# Mutations in a nanobody modelled against a GNAT superfamily N-acetyltransferase

The nanobody covered a patch of a GNAT superfamily N-acetyltransferase from Niveibacterium, made up of a helix bearing basic side chains, nearby loops and the edge of an N-terminal strand. All structures and binding outcomes described here came from computation, not experiment.

Target sequence, possibly one domain of the protein: MLHIRLMTPGDLDPVFDLQCRAHTPDYHESRAALASRFERGRQSCFVAELGHRAVAYLLAHPWAGPPPILHHALPKLVMPDHLFLHDLAVLPEARGAGAAAALISALEKHCRRAGFGEIRLVALVDAVSFWQRRGWKPLGGVTLDRSYGVGARLKTRAVGG

Starting nanobody (VHH) sequence: QVQLVESGGGLVQAGGSLRLSCAASGFTLSDYNPYWYRQAPGKEREWVAAIFPLDGITRYADSVKGRFTISRDNAKNTVYLQMNSLKPEDTAVYYCNVEDFKNYVNSPEYWGQGTQVTVSA

A model of the two together, with the target as the first chain:
């Protein structure tokens, strides 16, 4: 019943609405900011469906250097060397159905097939343990932009392949 | 029937070039991410190159970067690997692989039978 598929341009409006329902207002990004990341990561953004309804999404894109500034459109990319997981959101009523794990698994497959060795993300203070349990480890030596908030931590996970 | 057929392999001296082709039949290549892998005797199969059409990105293993170029021709339904400045270490069976990027999880991927490349010193 749970289906994972590649995100399409037609999903941007549903994903924008889903973001508003799944995240607190401080982390609601404009449609343009979300679209910028989708366009960069056309091969690495996924939707989870239950009964043909979108209930979760994962936005990730090729990247290089420090994490991008939240809420801003992405600048031009020069020679990416990892995937950056920007956002993972699951509707409250769909939590516990395994959507997050399935979305992460799809991203890991793409990471391997694209020859990237790692997936990086910024764990917000309330999500640090969530990502630690899934094997993401601290990546030090980087000062995060203030848009991520106090207590956010840059994390990485090696993906073999 | 769905099929991938590699060709263009052979024996070449170090420093030389070869162009591998992978002809697809039974499906439309533009709906897929094409890949090249290789397997040397006694070694595990290794990833060589990929195209991600939706991102417009090509990716290469460090060992071939700058020497190999993956490309495709949708009109001919064919993927290519241009291999320049070949080294004895490039000796392997080269495999074409494609993966459907539009469909749901567990969509099939397809593999060719492989073409031998031998680079003599």
């Amino acid at each position: 019943m749970l289906h994972i598929r590649l995100m399409t341009p037609g999903d941007l409006d549903p994903v924008f609405d889903l973001q508003c329902r799944a995240h607190t207002p401080d982390y609601h990004e404009s449609r343009a900011a979300l679209a910028s990341r989708f366009e960069r990561g056309r091969q690495s953004c996924f939707v989870a469906e239950l009964g043909h309804r979108a209930v979760a999404y994962l936005l990730a894109h090729p990247w290089a250097g420090p994490p991008p500034i939240l809420h801003h459109a992405l600048p031009k990319l020069v020679m990416p060397d990892h995937l950056f997981l920007h956002d993972l959101a699951v509707l409250p009523e769909a939590r516990g159905a395994g959507a997050a794990a399935a979305l992460i698994s799809a991203l890991e497959k793409h990471c391997r097939r694209a020859g990237f060795g790692e997936i990086r993300l910024v764990a917000l203070v309330d999500a640090v343990s969530f990502w630690q349990r899934r094997g993401w480890k601290p990546l030090g030596g980087v000062t995060l932009d203030r848009s991520y908030g106090v207590g956010a931590r840059l994390k990485t996970r090696a993906v073999g392949g | 029937q769905v099929q991938l057929v590699e060709s263009g392999g052979g024996l070449v001296q170090a420093g030389g070039s070869l162009r591998l082709s992978c002809a697809a039949s039974g499906f439309t290549l533009s709906d897929y991410n094409p890949y090249w892998y290789r397997q040397a005797p006694g070694k595990e199969r290794e990833w060589v190159a990929a195209i991600f059409p939706l991102d417009g990105i090509t990716r290469y293993a460090d060992s071939v970067k700058g020497r190999f170029t993956i490309s495709r021709d949708n009109a001919k339904n064919t993927v290519y690997l241009q291999m320049n400045s070949l080294k004895p270490e490039d000796t392997a069976v080269y495999y074409c692989n494609v993966e459907d990027f539009k469909n749901y999880v567990n969509s099939p991927e397809y593999w060719g039978q492989g073409t031998q490349v031998t680079v003599s010193a």

Numbering ran sequentially along each chain rather than following an antibody scheme. Each step mutated the template, meaning the best design so far, and was compared with it. All mutations were in the nanobody.

## Step 1: Pro53Asp

Pro53 in CDR2 only grazed target Gln43. Replacing it with aspartate was predicted to diminish binding sharply, and the template was kept. No reliable pose emerged. So faint a contact did not explain the loss, but the rigid proline may have shaped the loop for its neighbours.

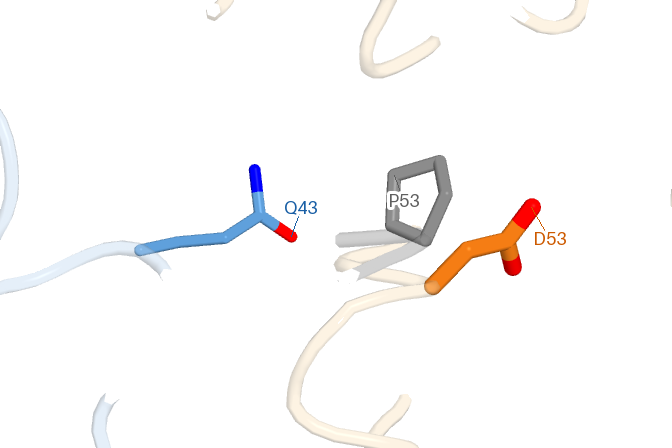
Pro53Asp beside target Gln43, with the old side chain in gray, the new one in orange and the target in blue. Each close-up shows one of several predicted models, with close polar atoms joined by dashes; the discussion ignores those that don't recur across predictions.

## Step 2: Phe52Leu/Leu54Met/Phe101Trp/Val105Lys

In CDR2, Phe52 lay against target Gln43, His110 and Ala114, while Leu54 rested on Arg42 and Gln43 and hydrogen-bonded to the latter through its backbone. In CDR3, Phe101 touched target Gln43 and Val105 touched Ile4. A large drop in binding was predicted, so none of these mutations was retained. The complex could not be modelled with confidence, and the loss of the ring at 52 was only one possible cause.

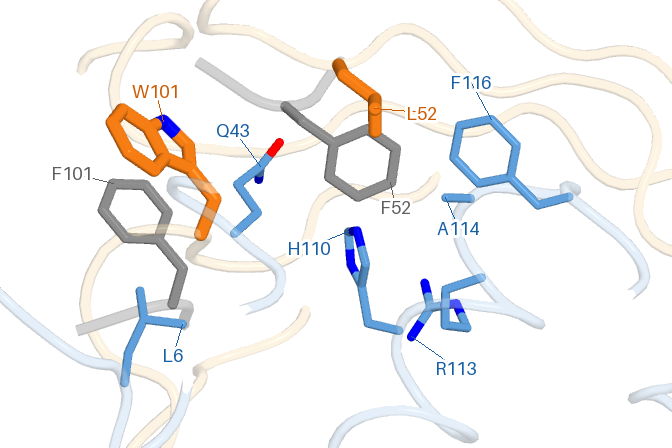
Phe52Leu and Phe101Trp with target Leu6, Gln43, His110, Arg113, Ala114 and Phe116.

## Step 3: Phe52Ser/Arg59Lys

Phe52 bridged target Gln43 and the helix. Arg59, also in CDR2, hydrogen-bonded to the backbone of target Pro80, Ala114 and Gly115 and leaned on Ala114 and Phe116. The pair was predicted to diminish binding greatly and was discarded, having yielded no dependable pose. Serine offers little packing surface, and lysine keeps the charge without arginine's broad fan of hydrogen-bond donors, so either could have mattered.

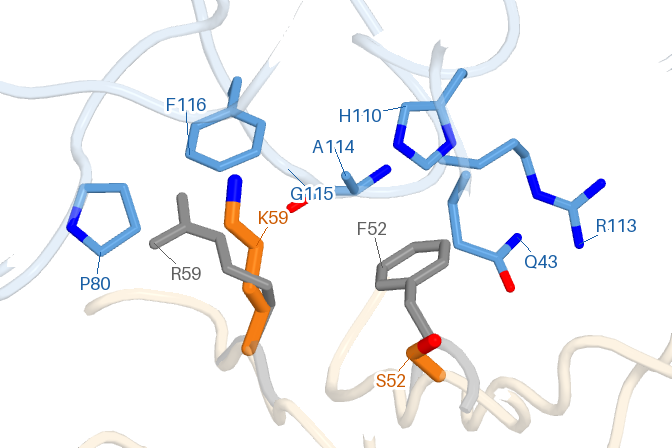
Phe52Ser/Arg59Lys, laid onto the template's pose, near target Gln43, Pro80, His110, Ala114 and Gly115.

## Step 4: Ala50Trp/Arg59Ile/Asn97Ser/Phe101Pro

Ala50 in CDR2 brushed target Arg113, to which Asn97 in CDR3 hydrogen-bonded. Arg59 held the target backbone around Gly115, and Phe101 met Gln43. Predicted binding fell steeply, leaving the template unchanged. The variant found no clear placement. Tryptophan may have crowded target Arg113, and isoleucine could not supply the side-chain hydrogen bonds of Arg59.

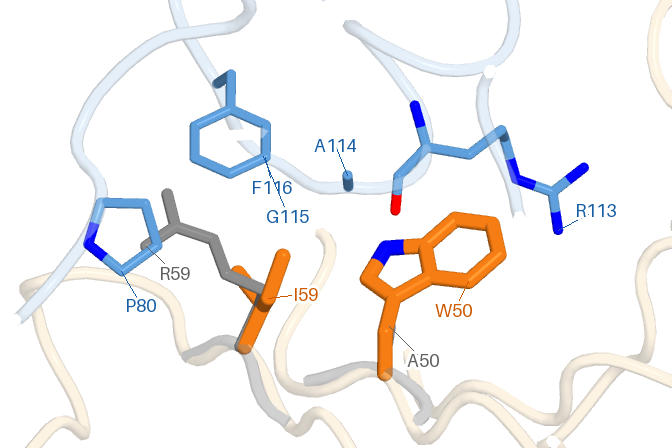
Ala50Trp and Arg59Ile, superposed on the template's pose, with target Pro80, Arg113, Ala114, Gly115 and Phe116.

## Step 5: Leu29Ile

Leu29 in CDR1 had no lasting contact with the target. Isoleucine was predicted to leave binding essentially unchanged and was not adopted at this step. It too stayed clear of the target, as suited a conservative exchange outside the interface.

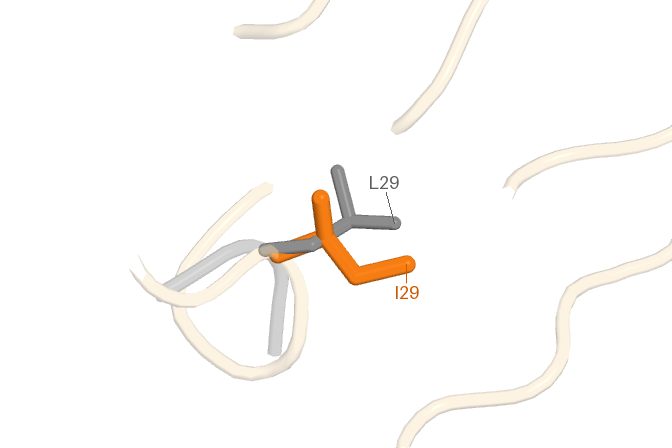
Leu29Ile, with no target residue near enough to be drawn.

## Step 6: Phe52Thr/Leu54Glu

Phe52 and Leu54 both lay against target Gln43, the former also reaching the helix and the latter Arg42. These mutations were predicted to diminish binding severely and were dropped. The pose became uncertain. Although glutamate might seem to suit the nearby target arginine, stripping two hydrophobic side chains from this patch probably cost more than any charge pairing returned.

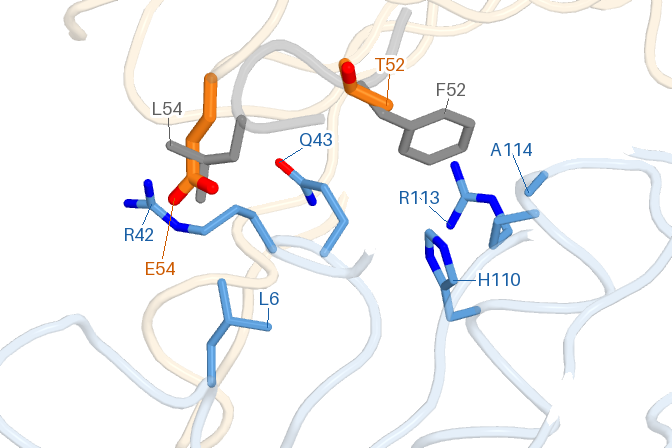
Phe52Thr/Leu54Glu, placed on the template's pose, near target Arg42, Gln43, His110 and Ala114.

## Step 7: Lys102Ala/Val105Asp

In CDR3, Lys102 made no persistent target contact, and Val105 rested on target Ile4. Together the mutations were predicted to boost binding, and the variant became the template. Asp105 hydrogen-bonded to target His3 and the backbone of Ile4 while nestling against both. Main-chain hydrogen bonds also appeared between Ala102 and target Leu6 and between Tyr104 and target Ile4. CDR3 thus seemed to pair with the target's N-terminal strand, perhaps anchored by the short carboxylate, though neither mutation was tested alone.

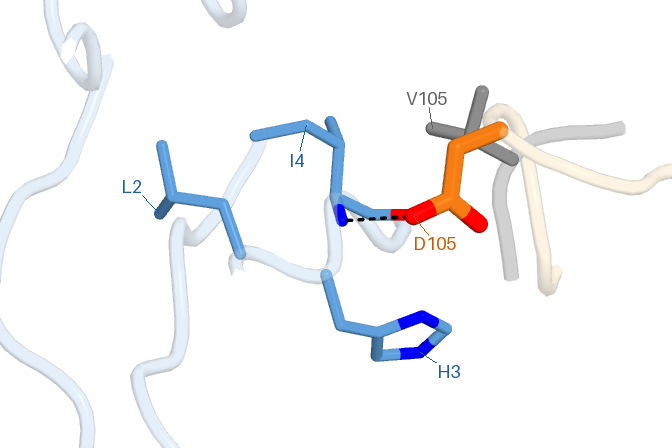
Val105Asp beside target Leu2, His3 and Ile4.

## Step 8: Tyr35Thr/Tyr104Phe

Tyr35 lay against target Arg113. Tyr104, besides its main-chain bond to target Ile4, pressed on Ile4, Phe46, Ala106 and Lys109. The prediction was for greatly diminished binding, and the template stood. No trustworthy pose was obtained. Tyr104Phe removed only a hydroxyl, whereas Tyr35Thr removed a ring well suited to flanking arginine, making it the likelier, though unproven, cause.

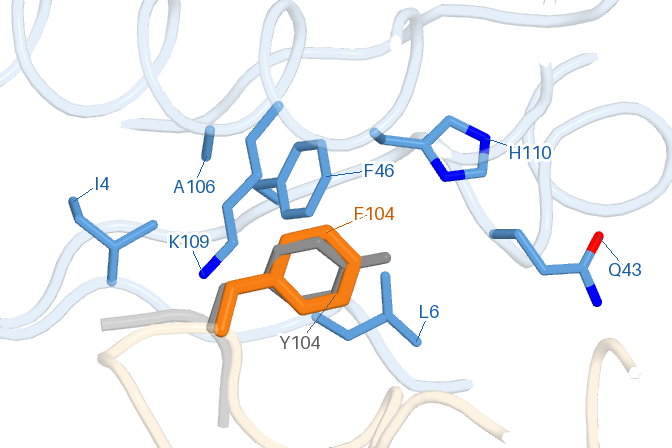
Tyr104Phe among target Ile4, Leu6, Phe46, Ala106, Lys109 and His110.

## Step 9: Ala50Tyr/Asp105Glu

Ala50 sat at the fringe of target Arg113, and Asp105 bonded to target His3 and the Ile4 backbone. This combination was predicted to diminish binding markedly and was set aside without a well-defined pose. As in step 4, a bulky ring at 50 may not have fitted. The longer glutamate could also have overshot aspartate's partners.

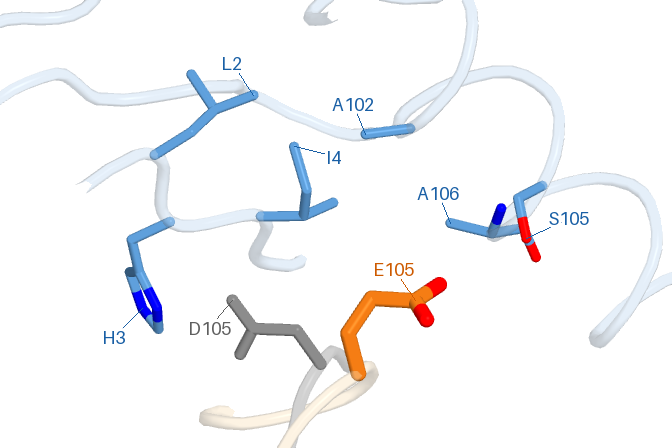
Asp105Glu with target Leu2, His3, Ile4 and Ala106.

## Step 10: Glu99Trp

Glu99 in CDR3 formed salt bridges with target Lys109 and Arg113. Tryptophan alone caused a large fall in predicted binding, so glutamate stayed. The modelled complex lost its definition, probably because a bulky neutral ring could not balance the positive charge on this face of the helix.

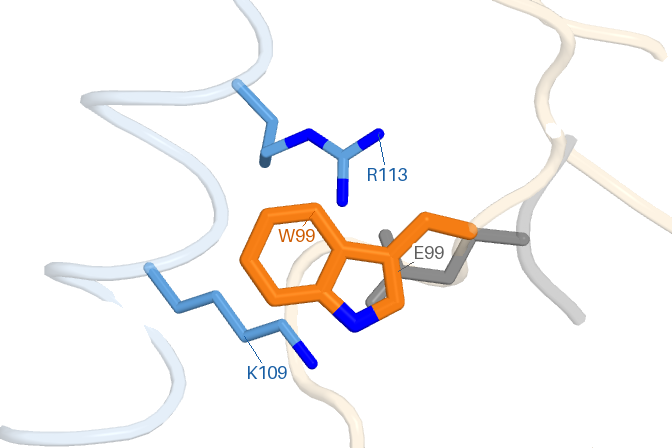
Glu99Trp, overlaid on the template's pose, facing target Lys109 and Arg113.

## Step 11: Tyr35Lys/Phe52Glu/Leu54Tyr/Ala102Met

Tyr35 flanked target Arg113, Phe52 and Leu54 lay around target Gln43, and Ala102 paired with the main chain of target Leu6. The set was predicted to diminish binding heavily and was not carried forward. No convincing pose remained. Lysine may have repelled target Arg113, and glutamate would have put a charge where a ring had packed, but the effects were inseparable.

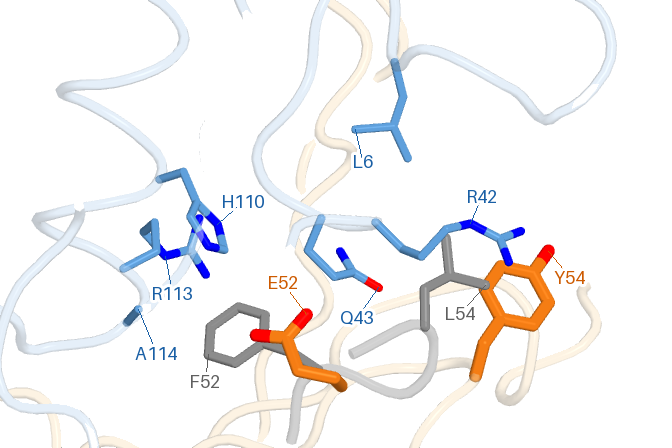
Phe52Glu and Leu54Tyr, set onto the template's pose, near target Arg42, Gln43, His110 and Ala114.

## Step 12: Asn33Leu

Asn33 in CDR1 hydrogen-bonded to target Gln43. With leucine in its place, binding was predicted to diminish drastically, and the template was retained. The variant had no secure pose. Leucine is close to asparagine in size but lacks its amide, suggesting that the glutamine needed a polar partner here.

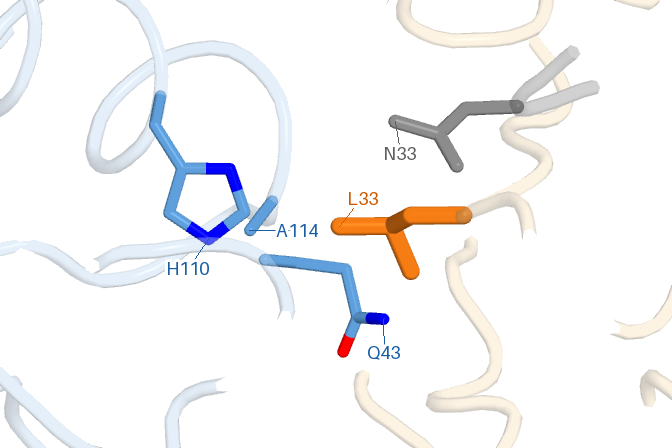
Asn33Leu next to target Gln43, His110 and Ala114.

## Step 13: Ile57Leu

In the template, Ile57 of CDR2 made only glancing contact with target Pro62. Leucine was predicted to boost binding and entered the template. It settled against target Pro62 and Phe116, although Asp105 stopped packing against target His3. Moving the branch point farther from the backbone probably let the side chain fit this hydrophobic patch better.

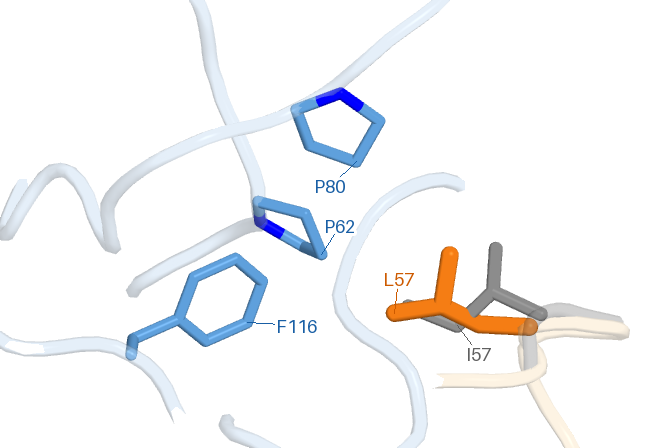
Ile57Leu with target Pro62, Pro80 and Phe116.

## Step 14: Asn33Ser/Asn97Gly/Glu99Leu/Phe101Gln

Asn33 bonded to target Gln43, Asn97 to Arg113, and Glu99 to Lys109 and Arg113, while Phe101 now rested on target Leu6. A steep loss of binding was predicted, and the template did not change. The pose could not be resolved. Several polar partners were altered at once, including those whose single replacement had been costly in steps 10 and 12.

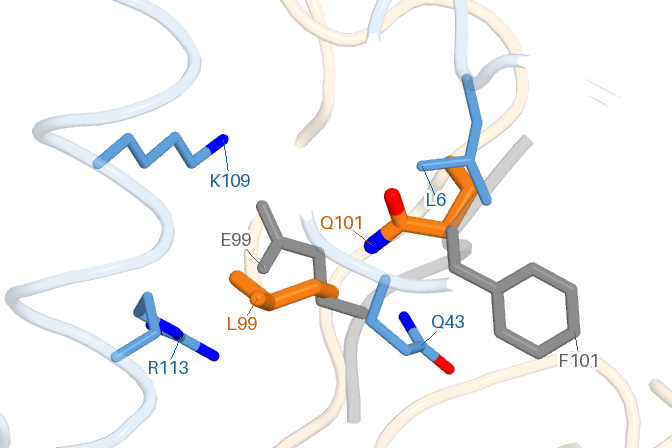
Glu99Leu and Phe101Gln, mapped onto the template's pose, with target Leu6, Gln43, Lys109 and Arg113.

## Step 15: Asp55Glu/Leu57Thr/Tyr104Thr/Glu109Met

Asp55 in CDR2 hydrogen-bonded to the backbone of target Arg42 and Gln43, and Leu57 covered target Pro62 and Phe116. Tyr104 touched target Phe46, Ala106 and Lys109 and bonded to the His110 backbone, while nanobody Glu109 formed a salt bridge with target Arg113. The mutations were predicted to diminish binding substantially and were abandoned. With no credible pose, the lost salt bridge and reduced hydrophobic contact remained only candidate explanations.

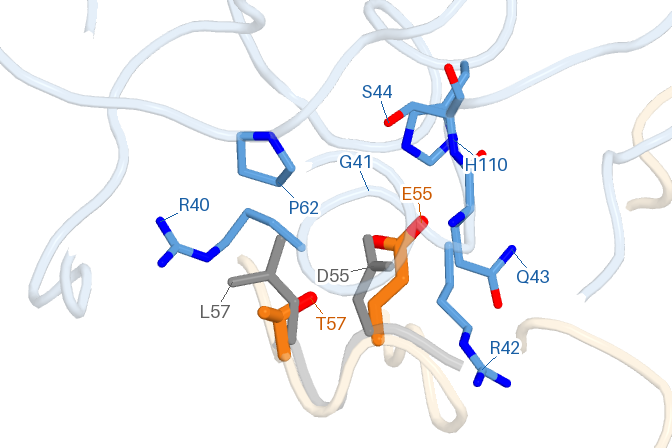
Asp55Glu and Leu57Thr, laid over the template's pose, near target Arg42, Gln43 and Pro62.

## Step 16: Asp55Leu/Leu57Phe/Asn103Thr/Asp105Tyr

Asp55 engaged the target loop at Arg42 and Gln43, and Leu57 lay on target Pro62 and Phe116. In CDR3, Asn103 touched target His3, and Asp105 bonded to His3 and the Ile4 backbone. Modelled binding was far weaker, so the template was kept. The nanobody could not be placed reliably, possibly because both aspartates gave way to bulkier groups ill suited to their hydrogen bonds.

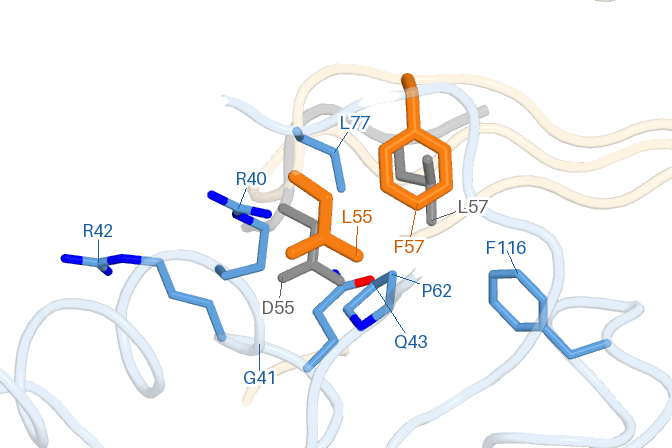
Asp55Leu and Leu57Phe with target Arg42, Gln43, Pro62 and Phe116.

## Step 17: Leu29Ile/Asp100Glu/Phe101Tyr/Tyr104Val

Leu29 and Asp100 had no regular target contacts, and Phe101 rested on target Leu6. Tyr104 lay against target Phe46, Ala106 and Lys109 and bonded to the His110 backbone. The combination was predicted to boost binding and became the template.

Ile29 and Glu100 stayed off the target, and Tyr101 kept the Leu6 contact. Val104 fitted against target Ile4, Arg5, Phe46 and Ala106. Both it and Asp105 formed main-chain hydrogen bonds with target Ile4, and Asp105 again packed against His3. Leu54 lost touch with target Arg42, as did Leu57 with Pro62. Valine favors strand conformations and may have tightened the pairing, but no variant isolated it, and the similarly branched threonine had been part of the unfavorable set in step 15.

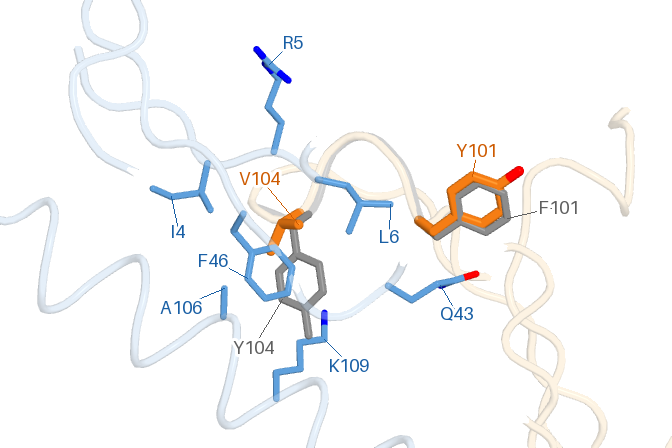
Phe101Tyr and Tyr104Val with target Ile4, Arg5, Leu6, Phe46 and Ala106.

## The resulting design

The design from step 17 was the best overall, carrying Leu29Ile/Ile57Leu/Asp100Glu/Phe101Tyr/Lys102Ala/Tyr104Val/Val105Asp. Its interface was modelled with confidence, and it was predicted to bind far better than the starting nanobody.

Final sequence: QVQLVESGGGLVQAGGSLRLSCAASGFTISDYNPYWYRQAPGKEREWVAAIFPLDGLTRYADSVKGRFTISRDNAKNTVYLQMNSLKPEDTAVYYCNVEEYANVDNSPEYWGQGTQVTVSA

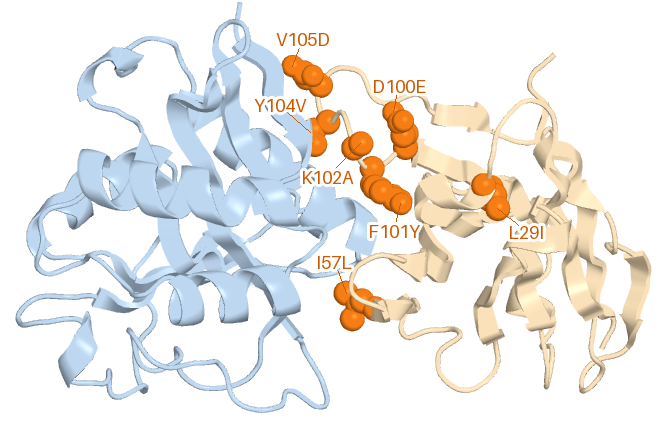
The whole final complex, with the target in pale blue, the nanobody in pale orange and side chains differing from the start as orange spheres.

## What the predictions favored at this surface

The predictions favored acidic and polar partners for the target's basic helix. Nanobody Glu99 paired with target Lys109 and Arg113, and that arginine was further held by nanobody Glu109, Asn97, Tyr35, and framework Tyr37 and Trp47. Target Gln43 was best served by the amide of Asn33, with aromatic Phe52, aliphatic Leu54 and Asp55 around it. Beyond the helix, Arg59 donated hydrogen bonds to the target backbone at Ala114 and Gly115, and leucine at 57 suited target Phe116 better than isoleucine.

The gains in CDR3 accompanied main-chain pairing with the target's N-terminal strand. The preferred arrangement had a ring at 101 on target Leu6, alanine at 102, a compact hydrophobic residue at 104 and aspartate at 105 beside target His3.

The clearest things to avoid, each tested alone, were aspartate in place of Pro53, leucine in place of Asn33 and tryptophan in place of Glu99. Predicted binding also fell in every variant that enlarged Ala50 or replaced Tyr35, Phe52, Leu54, Asp55, Arg59, Asn97, Asp105 or Glu109, although those mutations always came with others.